Engineer: The target is an archaeal SpoVG family protein, and its site mixes aromatic rings, charged side chains and exposed backbone. How does a helical minibinder cover the greasy parts while satisfying the polar ones?
The target sequence is: MNITEVKIRKYENNATKGFASITFDDALVITGLTILEGKNGLFVSMPQTKGKDAEGKERWFDVCFPTSKEGRQAITDAVLEAYNKEAGSKKGIGRK
The starting binder is: SSSSEEEEKAAELDKIATTLKKGIDKAKDKVKKEGDKAAGKEIFDEYTKKVKGSANFAQIYDEFKEDFDDVVDEALAEAKS

The predicted pose of the binder on its target:
């Protein structure tokens, strides 16, 4: 599977820097990725949906996730590259 | 996920991240002053306890734990150099 498009929606709050969607092979879009700033730079949180566990406790459940380090890195690299290109921003690169 | 759910997730993650970042900063200052990583870890663990029950904690904790380790190693080297 190849990433064929990444769309960024910038959202400036403390640690949260934006949201992303990824298109694979011009055929499948995943949405709901979150871009976060840690102490050592930006990272990407995978899509989740809110629900309840068997005890009725509120939880966020994975909608999709990479099954390998290489897959996670490919998604992260594509999202952060697109984020840094958006409106000429370089803030995310310089933080780590 | 829709924009409302994304914003709710982001607000929770932001709260966790802000708390853990603060813990890292306090741990850094402690290690620089005392030259002791264990003192820094005690502080970071106290801040971790504040957010450990949050639904999204596990998703981002590993990233901040790596940040903590790097920051306190650097602070210790400065204190002992």
């Amino acid at each position: 599977m190849n990433i064929t498009e990444v769309k960024i929606r910038k959202y400036e709050n403390n640690a949260t820097k934006g949201f992303a969607s990824i298109t694979f092979d011009d055929a499948l879009v995943i949405t709901g990725l979150t871009i976060l700033e840690g102490k050592n730079g930006l990272f990407v949180s995978m899509p989740q949906t809110k629900g309840k566990d068997a005890e009725g406790k509120e939880r966020w459940f994975d909608v999709c996730f990479p099954t390998s380090k290489e897959g996670r890195q490919a998604i992260t690299d594509a999202v952060l590259e697109a984020y840094n290109k958006e409106a000429g921003s370089k803030k995310g690169i310089g933080r780590k | 996920s829709s924009s409302s759910e994304e914003e709710e997730k982001a607000a929770e993650l932001d709260k966790i991240a802000t708390t853990l970042k603060k813990g890292i900063d306090k741990a850094k200052d402690k290690v620089k002053k005392e030259g002791d990583k264990a003192a820094g870890k005690e502080i970071f663990d106290e801040y971790t306890k504040k957010v450990k029950g949050s639904a999204n904690f596990a998703q981002i904790y590993d990233e901040f734990k790596e940040d903590f380790d790097d920051v306190v190693d650097e602070a210790l080297a400065e204190a002992k150099s």

Analyst: Every structure and change in binding here is a prediction, not a measurement. Each round is compared with the baseline, the best design so far.

Engineer: What happens with p.Asp25Leu and p.Ile60Thr?

Analyst: The pair is predicted to weaken binding, and is dropped. Asp25 forms a salt bridge with target Lys39, and Ile60 rests against target Phe43. Leucine removes the charge and threonine shrinks the greasy surface, but the variant has no reliable pose to show which matters.

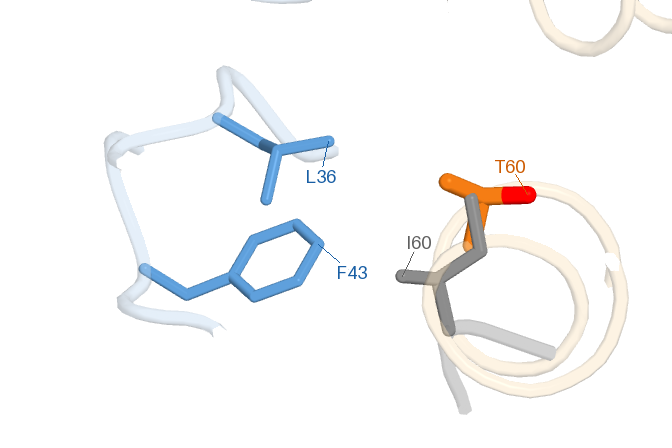
Here p.Ile60Thr sits near target Leu36 and Phe43, with old side chains gray, new ones orange and target residues blue throughout the close-ups. The close-ups each come from a single predicted structure, whose polar contacts are dashed; the discussion ignores those that don't recur across predictions.

Engineer: And p.Lys9Arg with p.Glu63His?

Analyst: Computed binding goes up, making this the baseline. In helix 1, Arg9 keeps lysine's hydrogen bonds to target Ser45 and the Met46 backbone, and adds bonds to Thr34 and Gln48. Its branched guanidinium plausibly serves more partners, though His63, which touches target Phe43 as glutamate did, may contribute.

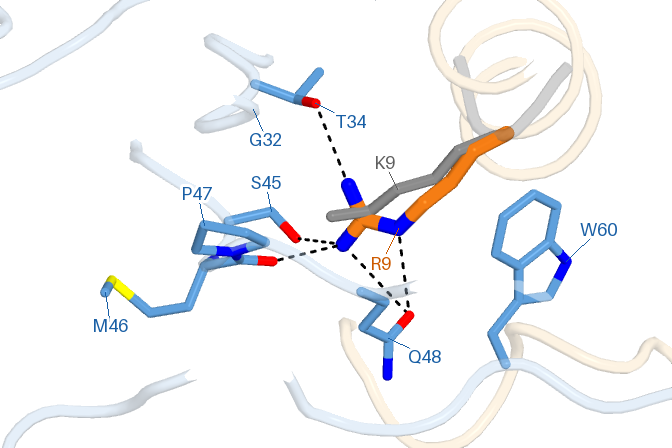
The p.Lys9Arg site, with target Thr34, Ser45, Met46 and Gln48.

Engineer: What about p.Glu12Met and p.Asp14Glu?

Analyst: Predicted binding stays about level, so the baseline stands. Met12 gives up a hydrogen bond to target Trp60, while Glu14 adds bonds to the target loop at Asn14 and Thr16. Binder Ala10 loses its backbone bond to that threonine. Gains and losses may cancel.

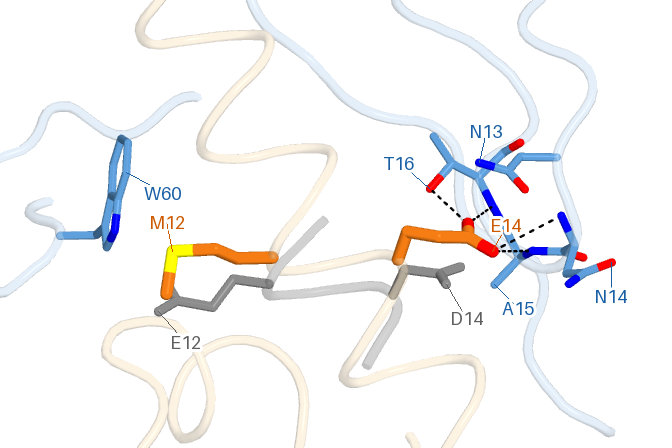
Mutations p.Asp14Glu and p.Glu12Met, with target Asn13 to Thr16 and Trp60.

Engineer: How do p.Glu6Met and p.Lys21Leu fare?

Analyst: They are expected to enhance affinity, and both stay. Met6 trades a salt bridge with target Arg9 for contact with Gly32, still touching Phe19, while binder Glu7 takes over the bridge. Leu21 loses lysine's bonds to target Glu37 but still lies against Gly38 and Lys39. Nonpolar cover may suit either patch.

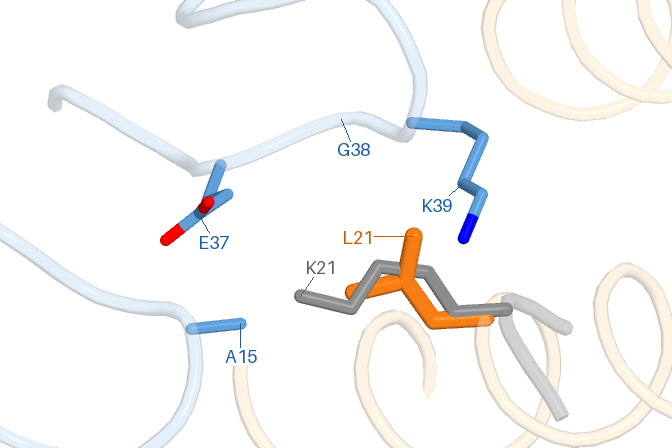
A view of p.Lys21Leu beside target Glu37, Gly38 and Lys39.

Engineer: What does p.Phe64Arg do alone?

Analyst: It is predicted to diminish binding sharply, and is discarded. Phe64, in helix 3, lies against target Gly38 and Phe43. No dependable pose emerges for arginine; a flexible, charged chain probably replaces that ring poorly.

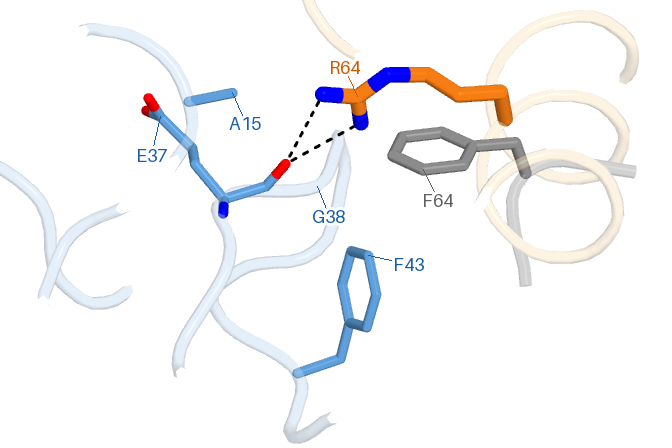
The p.Phe64Arg site, with target Glu37, Gly38 and Phe43.

Engineer: Then p.Glu5Asp with p.Phe64Leu?

Analyst: Computed binding goes down, so neither is kept. Glu5 bonds to target Thr49 and the Lys50 backbone and touches Trp60, whereas the shorter aspartate holds nothing steadily. Leu64 keeps target Phe43 but loses Gly38. Both changes seem to sacrifice reach.

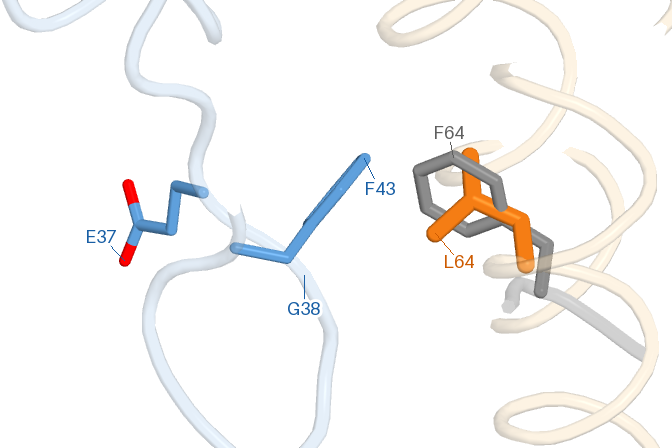
Mutation p.Phe64Leu, shown with target Gly38 and Phe43.

Engineer: Suppose we combine p.Leu21Tyr and p.Phe64Gln.

Analyst: That is expected to reduce affinity greatly, leaving the baseline in place. Both original residues touch target Gly38. Tyrosine might crowd it, and glutamine offers target Phe43 no ring, but without a credible pose these remain guesses.

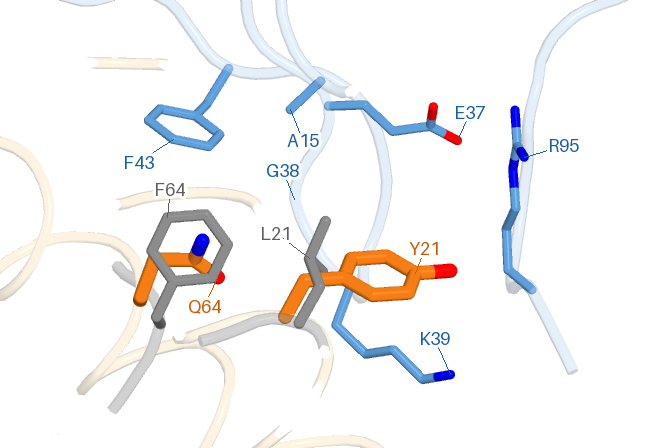
Mutations p.Leu21Tyr and p.Phe64Gln, near target Gly38, Lys39 and Phe43.

Engineer: And p.Phe64Tyr by itself?

Analyst: This is predicted to strengthen binding and becomes the baseline. The ring still meets target Phe43, and although the Gly38 contact goes, tyrosine hydrogen-bonds to the target's Glu37 backbone. Binder Ile60 also gains contact with target Leu36. The hydroxyl apparently adds a polar anchor while preserving aromatic packing.

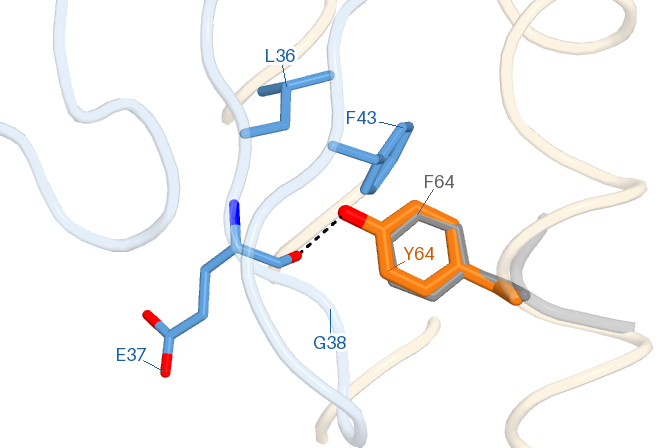
The p.Phe64Tyr site, with target Leu36, Glu37, Gly38 and Phe43.

Engineer: What comes of p.Arg9Lys and p.Glu12Gly?

Analyst: Together they are predicted to diminish binding, and are dropped. Lys9 only grazes the target, losing arginine's hydrogen bonds, and Gly12 has no side chain for target Trp60. Binder Glu5 loses its hold too. Glycine may also loosen the helix.

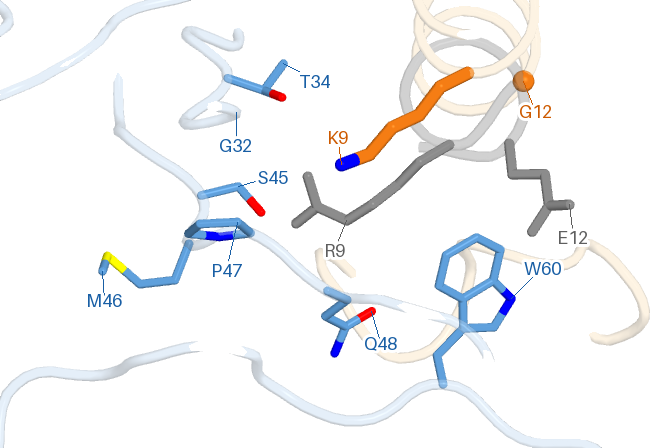
Mutations p.Arg9Lys and p.Glu12Gly, with target Thr34, Ser45, Gln48 and Trp60.

Engineer: What if p.Arg9Lys comes with p.Gln59His instead?

Analyst: Again computed binding goes down, and the baseline holds. Lys9 bonds to target Thr34 and the Gly32 backbone, but loses its bonds to Ser45, Met46 and Gln48. His59 also abandons target Ser45 and Met46, keeping Asp62. Leaving that stretch without partners may be the cost.

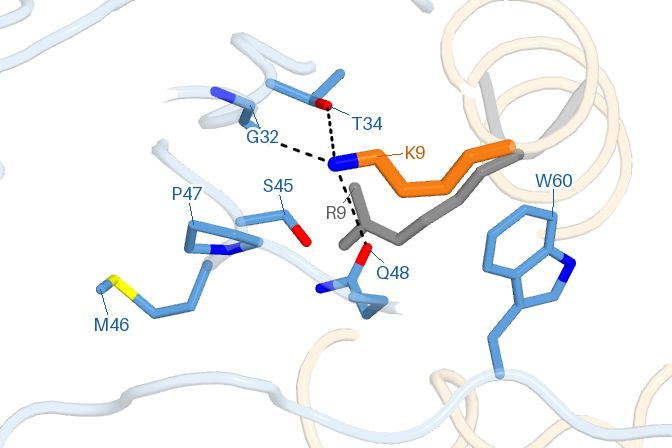
A view of p.Arg9Lys among target Gly32, Thr34, Ser45 and Gln48.

Engineer: How about p.Arg9Phe and p.Asp70Pro?

Analyst: These are expected to reduce affinity and are not kept. Phe9 still lies against target Gln48 and Trp60 but cannot make arginine's hydrogen bonds. Pro70 loses aspartate's bond to target Asn40 and could distort helix 3, so the cause is ambiguous.

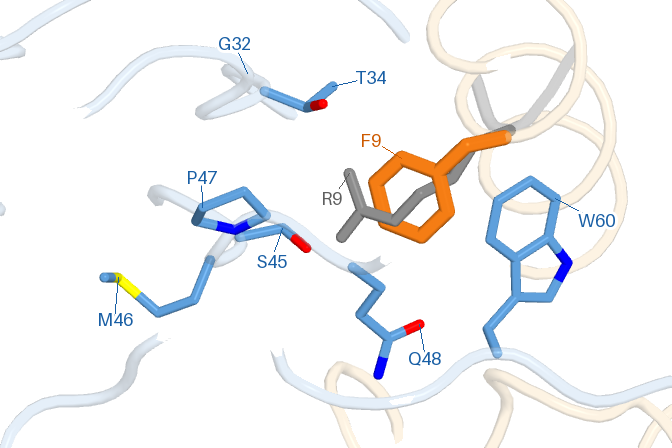
The p.Arg9Phe site, with target Ser45, Gln48 and Trp60.

Engineer: And p.Arg9His with p.Tyr64Asn?

Analyst: Computed binding goes down steeply, so both are discarded. His9 retains only the hydrogen bond to target Gln48. Asn64 loses the bond to the target's Glu37 backbone and scarcely reaches Phe43. Eroding two anchors at once could explain the size of the drop.

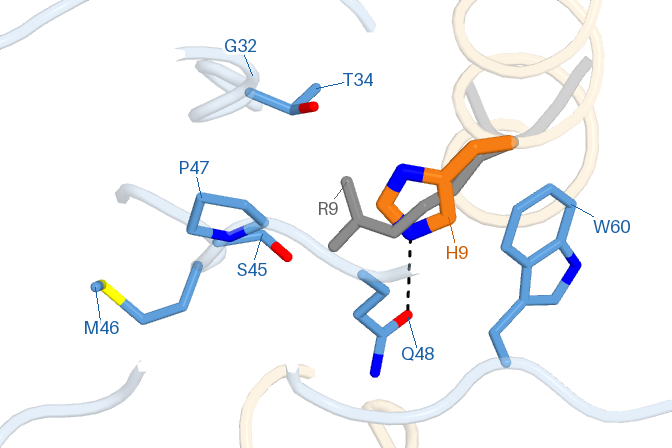
Mutation p.Arg9His, shown with target Thr34, Gln48 and Trp60.

Engineer: What follows from p.Leu21Gln and p.His63Leu?

Analyst: They are predicted to weaken binding severely, and the baseline stays. Leu21 covers target Gly38 and Lys39, and His63 touches target Phe43. The variant has no trustworthy pose, so contacts cannot explain the loss.

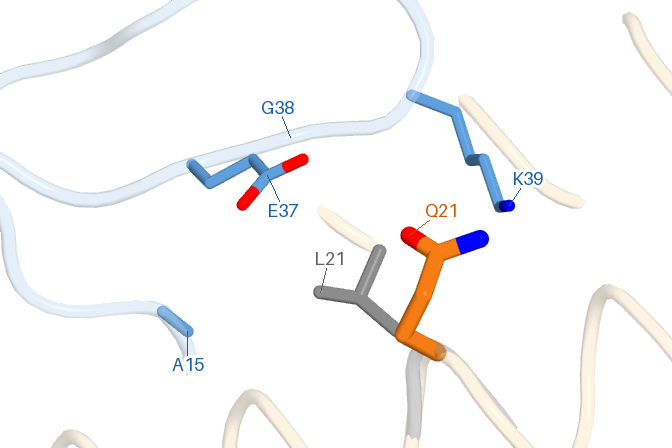
Mutation p.Leu21Gln, laid onto the earlier design's pose near target Gly38 and Lys39.

Engineer: What about p.Arg9Thr plus p.Leu21Thr?

Analyst: This pair is expected to reduce affinity drastically and is set aside. The pose is again uncertain. Threonine is probably too short to span arginine's partners, and offers less nonpolar surface than leucine to target Gly38 and Lys39.

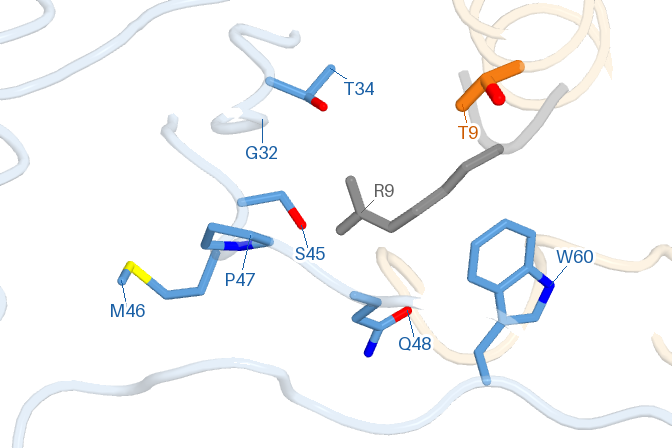
The p.Arg9Thr site, with target Thr34, Ser45, Met46 and Gln48.

Engineer: And p.Ala55Pro with p.Gln59Ser?

Analyst: They are predicted to boost binding, giving a new baseline. Yet Ser59 surrenders glutamine's hydrogen bonds to target Ser45, Met46 and Asp62, and Pro55 exchanges alanine's contact with target Arg59 for a faint one with Trp60. The contacts don't explain the gain; proline might stiffen the binder's loop.

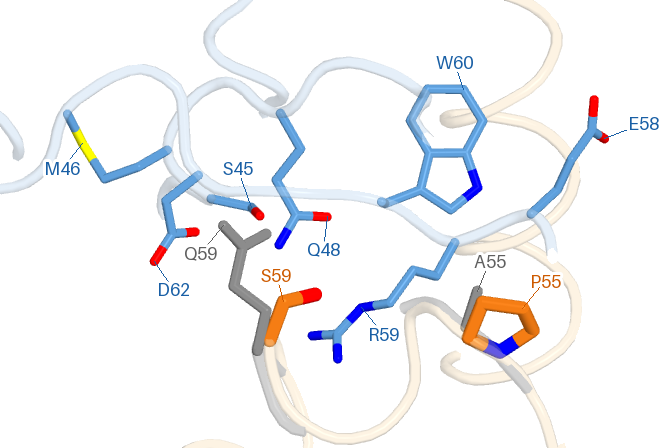
Mutations p.Gln59Ser and p.Ala55Pro, with target Ser45, Gln48, Arg59 and Trp60.

Engineer: How do p.Ser59Phe and p.Tyr64Phe do?

Analyst: Computed binding goes down, so serine and tyrosine remain. Phe59 gains packing against target Gln48 and Trp60, but binder Glu12 loses its bond to that tryptophan. Phe64 forfeits the bond to the target's Glu37 backbone, consistent with the hydroxyl's earlier benefit.

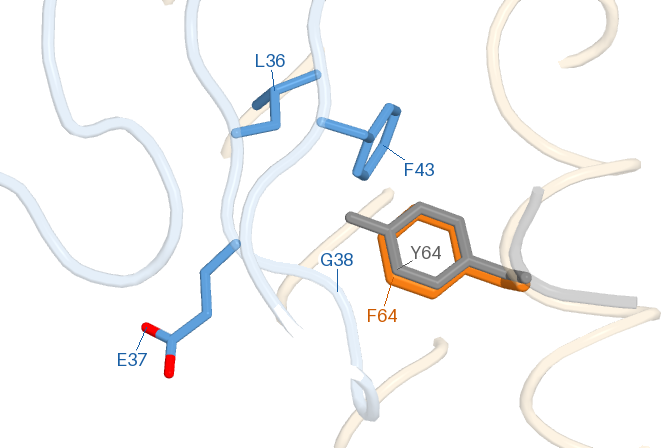
A view of p.Tyr64Phe beside target Glu37, Gly38 and Phe43.

Engineer: Does p.Glu12Asp make a difference?

Analyst: It is predicted to weaken binding, and is dropped. Aspartate keeps the charge but loses the hydrogen bond to target Trp60, and binder Arg9 loses its bond to target Gln48. Since methionine was tolerated alongside Glu14, length may matter more than charge here.

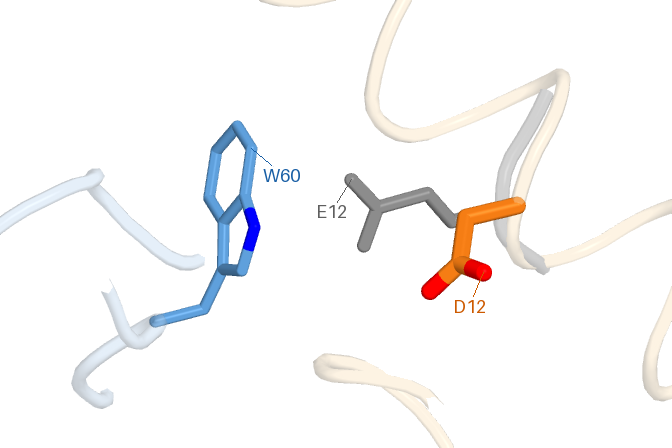
Mutation p.Glu12Asp, shown with target Trp60.

Engineer: And p.Asn56Ala?

Analyst: It is expected to enhance affinity, and joins the baseline. Asn56 presses on target Trp60, which alanine merely brushes. Meanwhile binder Ser59 gains a hydrogen bond to target Gln48, and Pro55 meets target Glu58. A smaller side chain perhaps lets its neighbours settle.

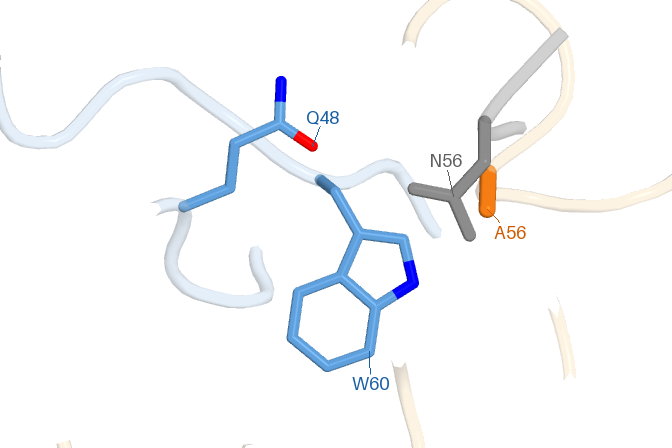
The p.Asn56Ala site, with target Gln48 and Trp60.

Engineer: Which design comes out best overall?

Analyst: That one, carrying p.Glu6Met, p.Lys9Arg, p.Lys21Leu, p.Ala55Pro, p.Asn56Ala, p.Gln59Ser, p.Glu63His and p.Phe64Tyr. It is predicted to bind far more strongly than the start, with a confidently modelled interface.
Its sequence is: SSSSEMEERAAELDKIATTLLKGIDKAKDKVKKEGDKAAGKEIFDEYTKKVKGSPAFASIYDHYKEDFDDVVDEALAEAKS

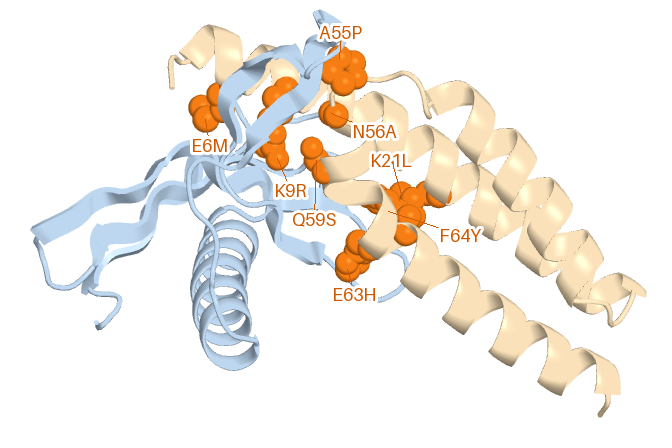
The whole final complex, with the target pale blue, the binder pale orange and side chains differing from the start as orange spheres.

Engineer: So what does this target want from a binder?

Analyst: The predictions favor two anchors. One is arginine at binder position 9, bonding to target Thr34, Ser45, Met46 and Gln48, though it is never changed alone. The other is tyrosine at 64, meeting target Phe43 and the Glu37 backbone.

Around them, the favored binder has long glutamates at 5 and 12 reaching target Trp60, and nonpolar Met6 and Leu21 against target Phe19 and Gly38. Binder Ile60 and His63 flank target Phe43, and Asp25 pairs with target Lys39. Compact residues suit binder positions 55, 56 and 59. Much of this rests on paired mutations, with Tyr64, Glu12 and Ala56 supported individually.

The predictions argue against losing the ring at 64, shortening the side chain at 12 and, less directly, replacing the binder's Arg9.